A binder for this site on (S)-ureidoglycine aminohydrolase cupin domain-containing protein, from a flowering plant, faces mixed chemistry. Aromatic and aliphatic side chains lie among charged ones, mostly on β-strands, and the task is to cover nonpolar surface without leaving polar groups stripped of water and unpartnered.

The target sequence is: MASSSSSNPEDMSTDPSNLTILVERDPPESRLAELGIKSWPKWGCPPGKFPLKFEAKQTSYLLKGKVKAYIKESSECVEFGARDLVTIPKGLSCTWDVSIAVDKHYKFDPS

The starting binder, a nanobody, is: EVQLQASGGGLVQAGGSLRLSCAASGSISGIFYMAWYRQSPGKERELVAKSEGGTTYYADSVKGRFTISNDAAKNTVDLQMNSLKPEDTAVYYCNALVMAGGETIQVIRPVWGQGTQVTVSS

Folding the sequences together gives this model.
Amino acid sequence: MASSSSSNPEDMSTDPSNLTILVERDPPESRLAELGIKSWPKWGCPPGKFPLKFEAKQTSYLLKGKVKAYIKESSECVEFGARDLVTIPKGLSCTWDVSIAVDKHYKFDPS
Amino acid sequence: EVQLQASGGGLVQAGGSLRLSCAASGSISGIFYMAWYRQSPGKERELVAKSEGGTTYYADSVKGRFTISNDAAKNTVDLQMNSLKPEDTAVYYCNALVMAGGETIQVIRPVWGQGTQVTVSS
Repeated sequence: MASSSSSNPEDMSTDPSNLTILVERDPPESRLAELGIKSWPKWGCPPGKFPLKFEAKQTSYLLKGKVKAYIKESSECVEFGARDLVTIPKGLSCTWDVSIAVDKHYKFDPS
Repeated sequence: EVQLQASGGGLVQAGGSLRLSCAASGSISGIFYMAWYRQSPGKERELVAKSEGGTTYYADSVKGRFTISNDAAKNTVDLQMNSLKPEDTAVYYCNALVMAGGETIQVIRPVWGQGTQVTVSS
């Protein structure tokens, strides 16, 4: 068939219902070095259930921990733990079910 | 509710100094960073200085002249501005990324203070 135009200006840009937590498992040391993980501030929390809303994007690298994150208004549950690189988008509401205490490096994007 | 209060702006001659202060109030369970931004007419707001996890950042245009510091006695983050130039004229805003809320939910959000005008005359 002939070419079709799809320059439709509809709202393909953003859909809040598509927000999720991205997990990169056990990235190689060269990737961590390129990101500068060791210079990022540290944070941690004990086991527990923590309802959280992120109004800023966070990237984290977990040194220790095990988390099951339940995303609000979604059937999605995302698991992450030690040696995972985790990206949480701005706008995400979730509940962290922490079964092993978290120790991580983190960085928030500037607002 | 978390609020930031910026103060210390004013009119100063080139070569002079001003000290801005930013105080946070409200129910805060954590602070991830505190920062100073500025905005000149017709320009985008720019990061001037940031304190995050004991590390400081300064825009190139202010290095060696501006110093961000904590004042634990006053619970403020201050910006000491020395050797001021007319191009430093701007509205200065403090900003923090905080974790705040009650027992049922914690919200991680940026909070902005009201702007304080700094005017440097030649």

Residues are numbered sequentially along each chain, not by an antibody scheme. However plausible they seem, the structures and binding effects described here are computed, not measured.

## Trial 1: I105->L and P110->E

The CDR3 substitutions I105->L and P110->E come out level with the starting design in the prediction. One moves an aliphatic branch, and the other trades a rigid ring for a flexible acid. Neither design has a reliable placement on the target, so contacts cannot be assigned. The starting design remains the current lead.

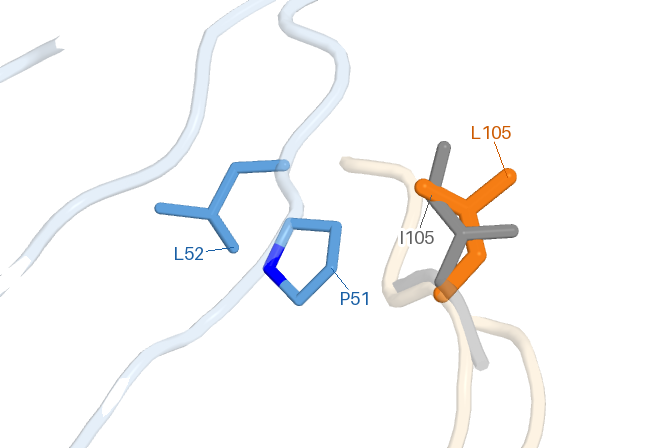
I105->L is shown with the old side chain in gray, the new one in orange, and target P51 and L52 in blue. In every panel, a dashed line is a polar contact in that particular model; the text counts only contacts that most of the models share.

## Trial 2: T104->I

With T104->I in CDR3, the design comes out behind in the prediction. Isoleucine keeps threonine's β-branch but gives up its hydroxyl for more hydrocarbon. The binding geometry stays uncertain, leaving the setback unexplained.

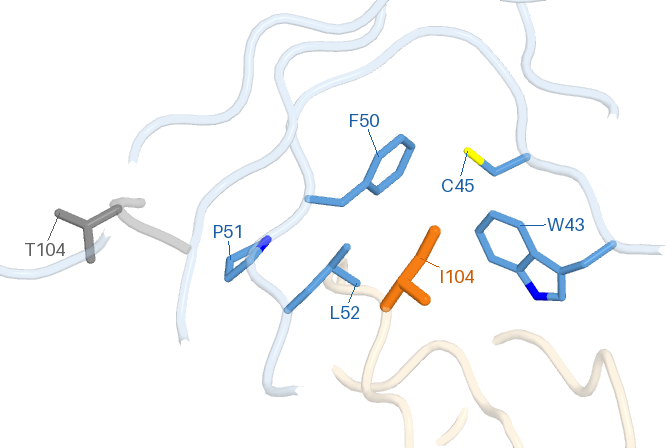
T104->I is shown with target W43, F50 and L52, the old binder overlaid on the new pose.

## Trial 3: I108->L

I108->L, also in CDR3, falls behind the current lead. These isomers differ in branching, so shape or backbone preference may matter here, though no dependable contacts support that inference.

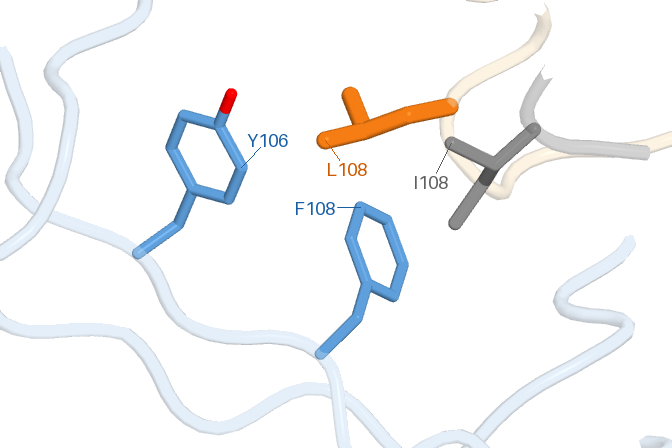
I108->L is shown with target Y106 and F108, the old binder overlaid on the new pose.

## Trial 4: F32->G and I108->L

Combining F32->G in CDR1 with I108->L comes out behind in the prediction. Glycine removes an aromatic ring and loosens the backbone. Since I108->L trails by itself and the complex remains ill defined, glycine's share is unknown.

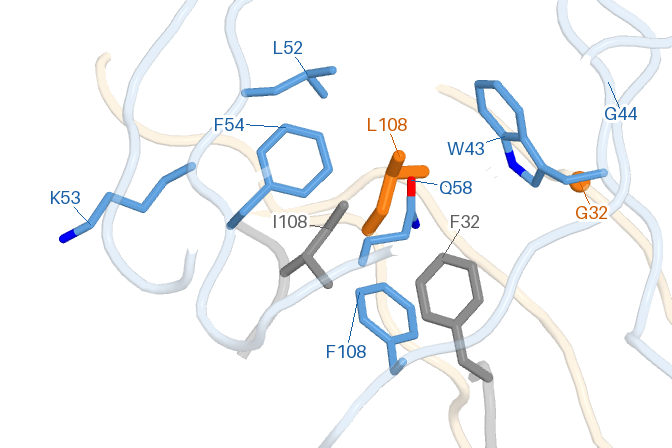
F32->G and I108->L appear among target residues including W43, L52, F54 and F108.

## Trial 5: G53->N and T104->V

The prediction puts G53->N in CDR2, together with T104->V in CDR3, behind the current lead. Asparagine restricts a flexible position, while valine removes the same hydroxyl as isoleucine in trial 2. Either could be responsible, and there is no trustworthy interface to consult.

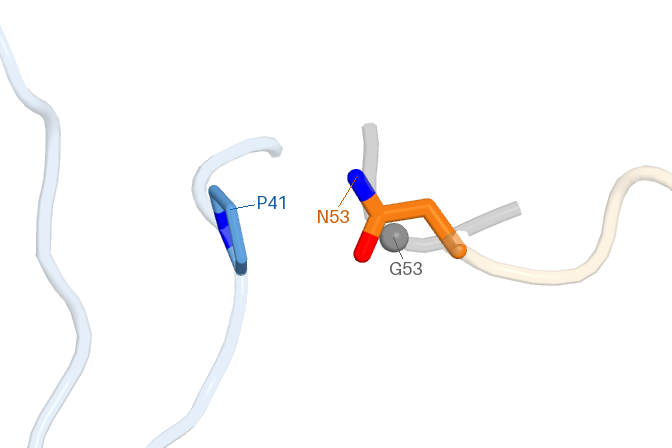
G53->N is shown with target P41.

## Trial 6: E52->G

E52->G in CDR2 comes out behind. It removes a negative charge and adds backbone freedom, but with the binder's placement unresolved, these effects cannot be separated.

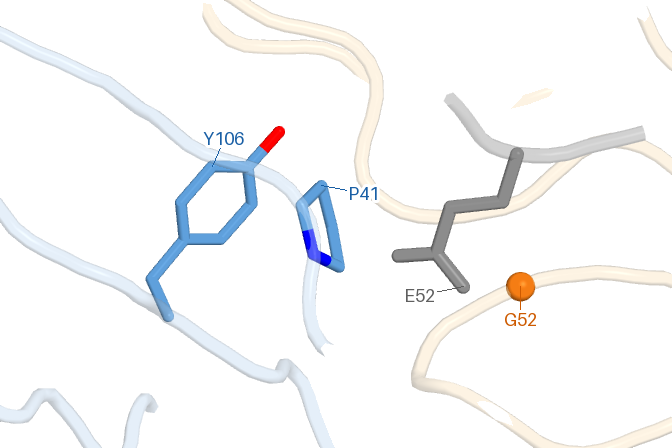
E52->G is shown with target P41 and Y106.

## Trial 7: F32->Q

On its own, F32->Q leaves the design behind in the prediction. A polar amide replaces the CDR1 phenyl ring, which suggests the ring is useful, although no partner can be assigned to it in these models.

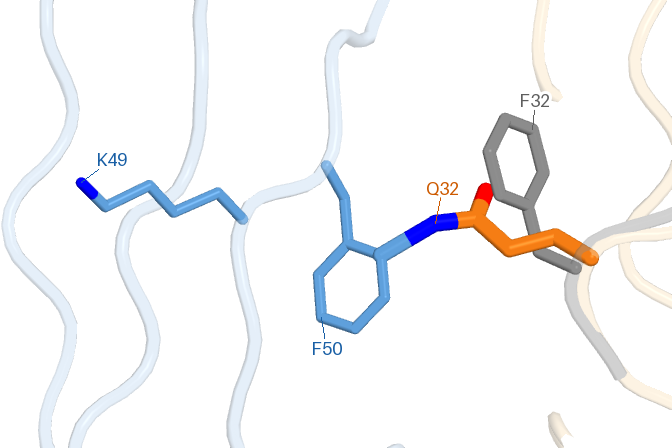
F32->Q is shown with target K49 and F50, the old binder overlaid on the new pose.

## Trial 8: T55->S and R109->P

T55->S in CDR2 and R109->P in CDR3 together come out level with the current lead. Serine drops a methyl group, while proline removes a positive charge and constrains the loop. The binder still finds no clear position, and neither substitution is kept.

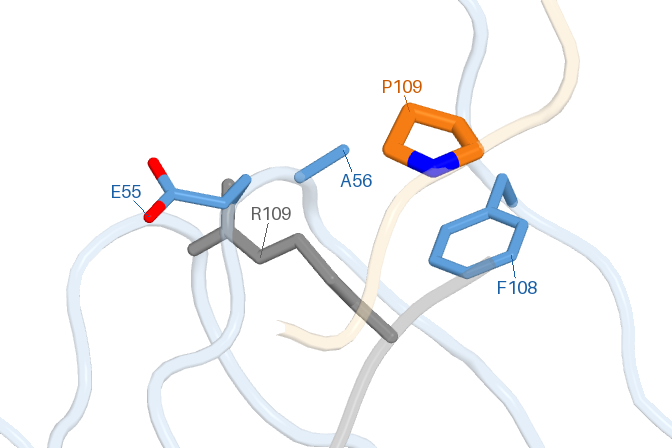
R109->P is shown with target E55, A56 and F108, the old binder overlaid on the new pose.

## Trial 9: R109->P

Alone, R109->P is also level in the prediction, implying that T55->S made little difference. Tolerance in a binder with no settled placement says little about what arginine could do in a formed interface.

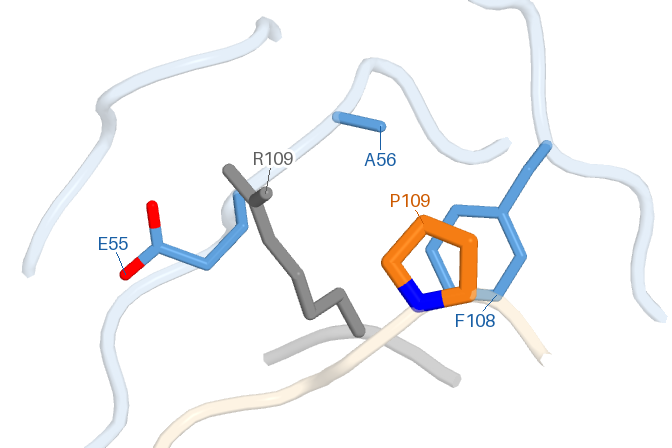
Target E55, A56 and F108 accompany R109->P, the old binder overlaid on the new pose.

## Trial 10: I108->Y and R109->I

The CDR3 pair I108->Y and R109->I comes out behind. It adds a bulky phenol and replaces a charge with hydrocarbon. Every variant that replaces I108 has trailed, but neither this pairing nor its uncertain geometry isolates the cause.

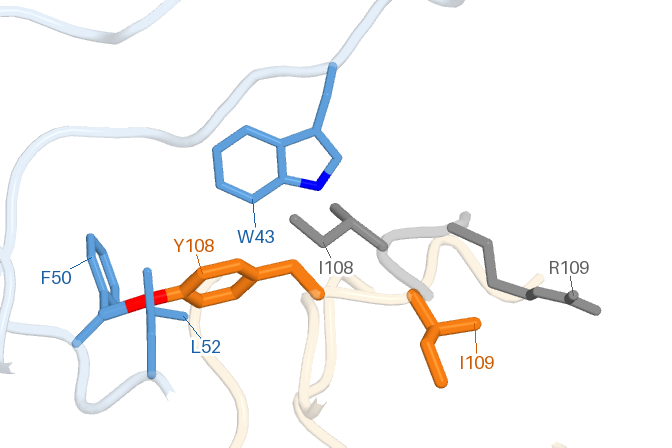
I108->Y and R109->I are shown with target W43, F50 and L52, the old binder overlaid on the new pose.

## Trial 11: E52->F

E52->F lands behind in the prediction, again without interpretable contacts. Both glycine and a large ring fare worse at this CDR2 position, hinting that glutamate's charge or polarity helps. The current lead is still the starting design.

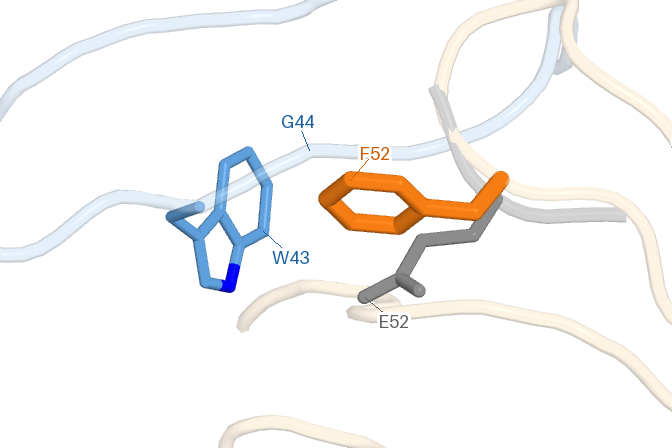
E52->F is shown with target W43 and G44, the old binder overlaid on the new pose.

## Trial 12: I105->W and Q106->L

With I105->W and Q106->L in CDR3, the design comes out far ahead in the prediction. The old residues had no assignable partners, but the binder now takes a defined position. Its W105 lies against target P51, L52, K53, K72, S93 and C94. Its L106 touches target L52 and forms backbone-to-backbone hydrogen bonds with target P51 and K53.

The broad indole plausibly suits the proline, leucine and lysine hydrocarbon here, while leucine offers target L52 a less polar neighbor than glutamine would. The hydrogen bonds resemble β-strand pairing and do not require leucine, though the side chains may hold the backbone in register. Credit belongs to the pair, and both are carried forward.

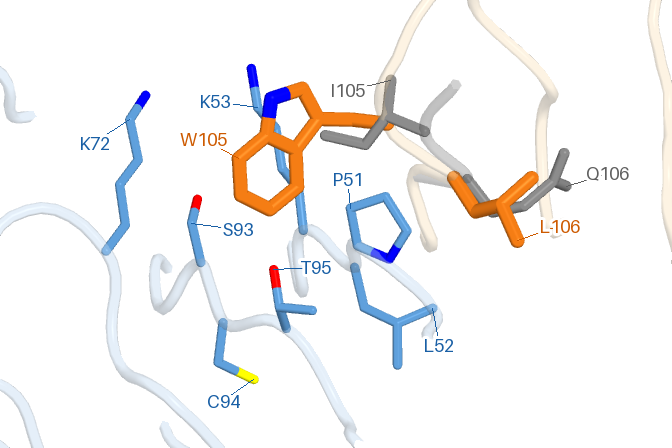
I105->W and Q106->L are shown with target P51, L52, K53, K72, S93, C94 and T95.

## Trial 13: G101->S

G101->S in CDR3 comes out ahead of the current lead and is kept. Neither residue makes lasting contact with the target, so contacts do not explain the gain. Serine may limit the loop's flexibility and favor its bound shape.

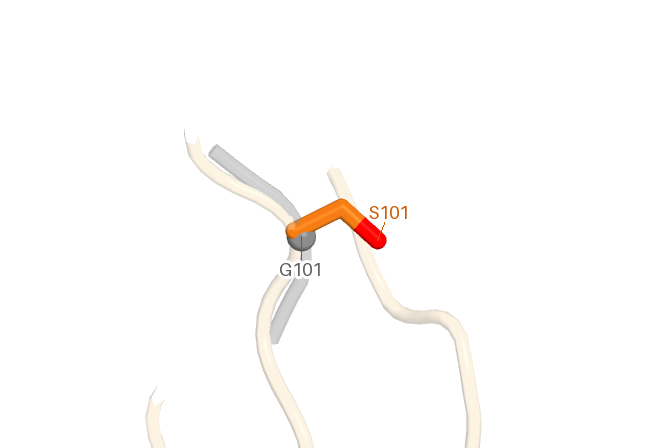
G101->S is shown with no target residue near enough to draw.

## Trial 14: G30->Y

The prediction places G30->Y in CDR1 ahead. Glycine had no persistent partner, whereas tyrosine rests against target W43, probably covering exposed aromatic surface. Elsewhere, binder L106 gains contact with target F50 and binder P110 loses contact with target E55, so a shift in the interface may contribute. Y30 joins the current lead.

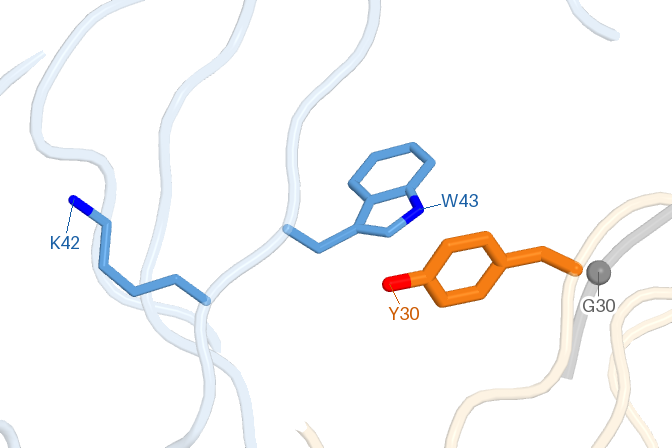
G30->Y is shown with target K42 and W43.

## Trial 15: Y57->T and R109->K

Y57->T in CDR2 and R109->K in CDR3 come out level in the prediction and are not kept. Position 57 has no stable target contact with either side chain. Binder R109 lies against target E55 and forms a salt bridge with it, while lysine retains only the packing. The bridge therefore seems to contribute little, unless Y57->T offsets its loss.

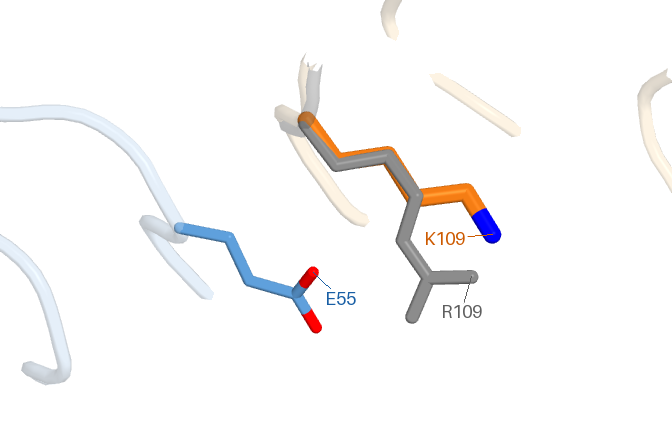
R109->K is shown with target E55.

## Trial 16: F32->I

F32->I in CDR1 comes out far behind the current lead. Binder F32 nestles against target W43, Y106 and F108, and its backbone hydrogen-bonds to that tyrosine. Isoleucine only grazes target Y106.

Binder Y30 also loses target W43, and binder L106 loses target F50. A new hydrogen bond from binder E52 to target Y106, and contact between binder W105 and target C94, do not compensate. Hydrophobicity alone seems insufficient: this aromatic cluster probably needs the reach and flat face of a ring, consistent with the glutamine and glycine variants.

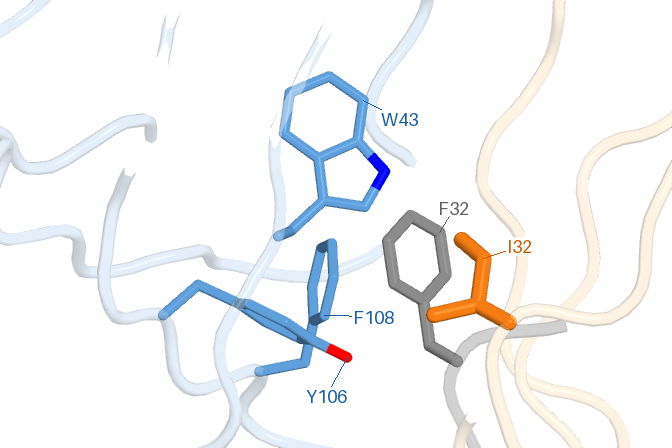
F32->I is shown with target W43, Y106 and F108.

## The final design

The best design overall comes from trial 14 and carries G30->Y, G101->S, I105->W and Q106->L. It comes out far ahead of the start in the prediction, with a confidently modelled interface.

Its sequence is: EVQLQASGGGLVQAGGSLRLSCAASGSISYIFYMAWYRQSPGKERELVAKSEGGTTYYADSVKGRFTISNDAAKNTVDLQMNSLKPEDTAVYYCNALVMASGETWLVIRPVWGQGTQVTVSS

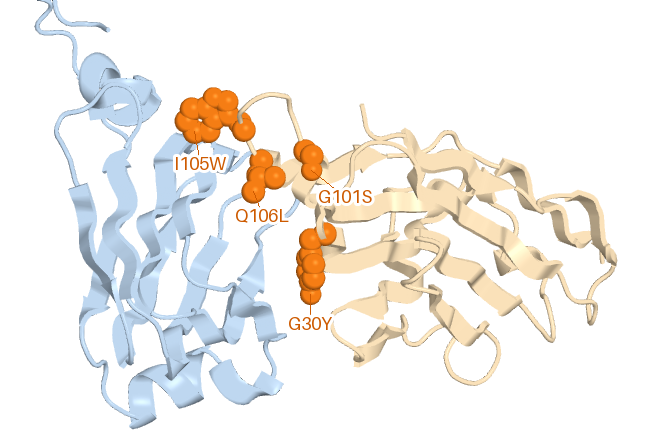
The final complex shows the target in pale blue, the binder in pale orange, and side chains that differ from the start as orange spheres.

## What this target wants

The predictions favor a CDR3 that pairs its backbone with the target's, through binder L106 with target P51 and K53, and binder I108 with target K53 and E55. Along that stretch they favor a large aromatic at 105 together with leucine at 106, and isoleucine at 108 against target F54 and F108. Serine is preferred to glycine at binder 101, apparently indirectly.

At the target's aromatic cluster of W43, Y106 and F108, they favor rings at binder 30 and 32, supported by the binder's nonpolar L97 and M99. Binder E52, which touches target P41, is preferred to glycine or phenylalanine, while positions 57 and 109 look more tolerant. The predictions argue against adding hydrophobicity indiscriminately, as at binder 104, against reshaping binder I108, and most strongly against giving up the ring of binder F32.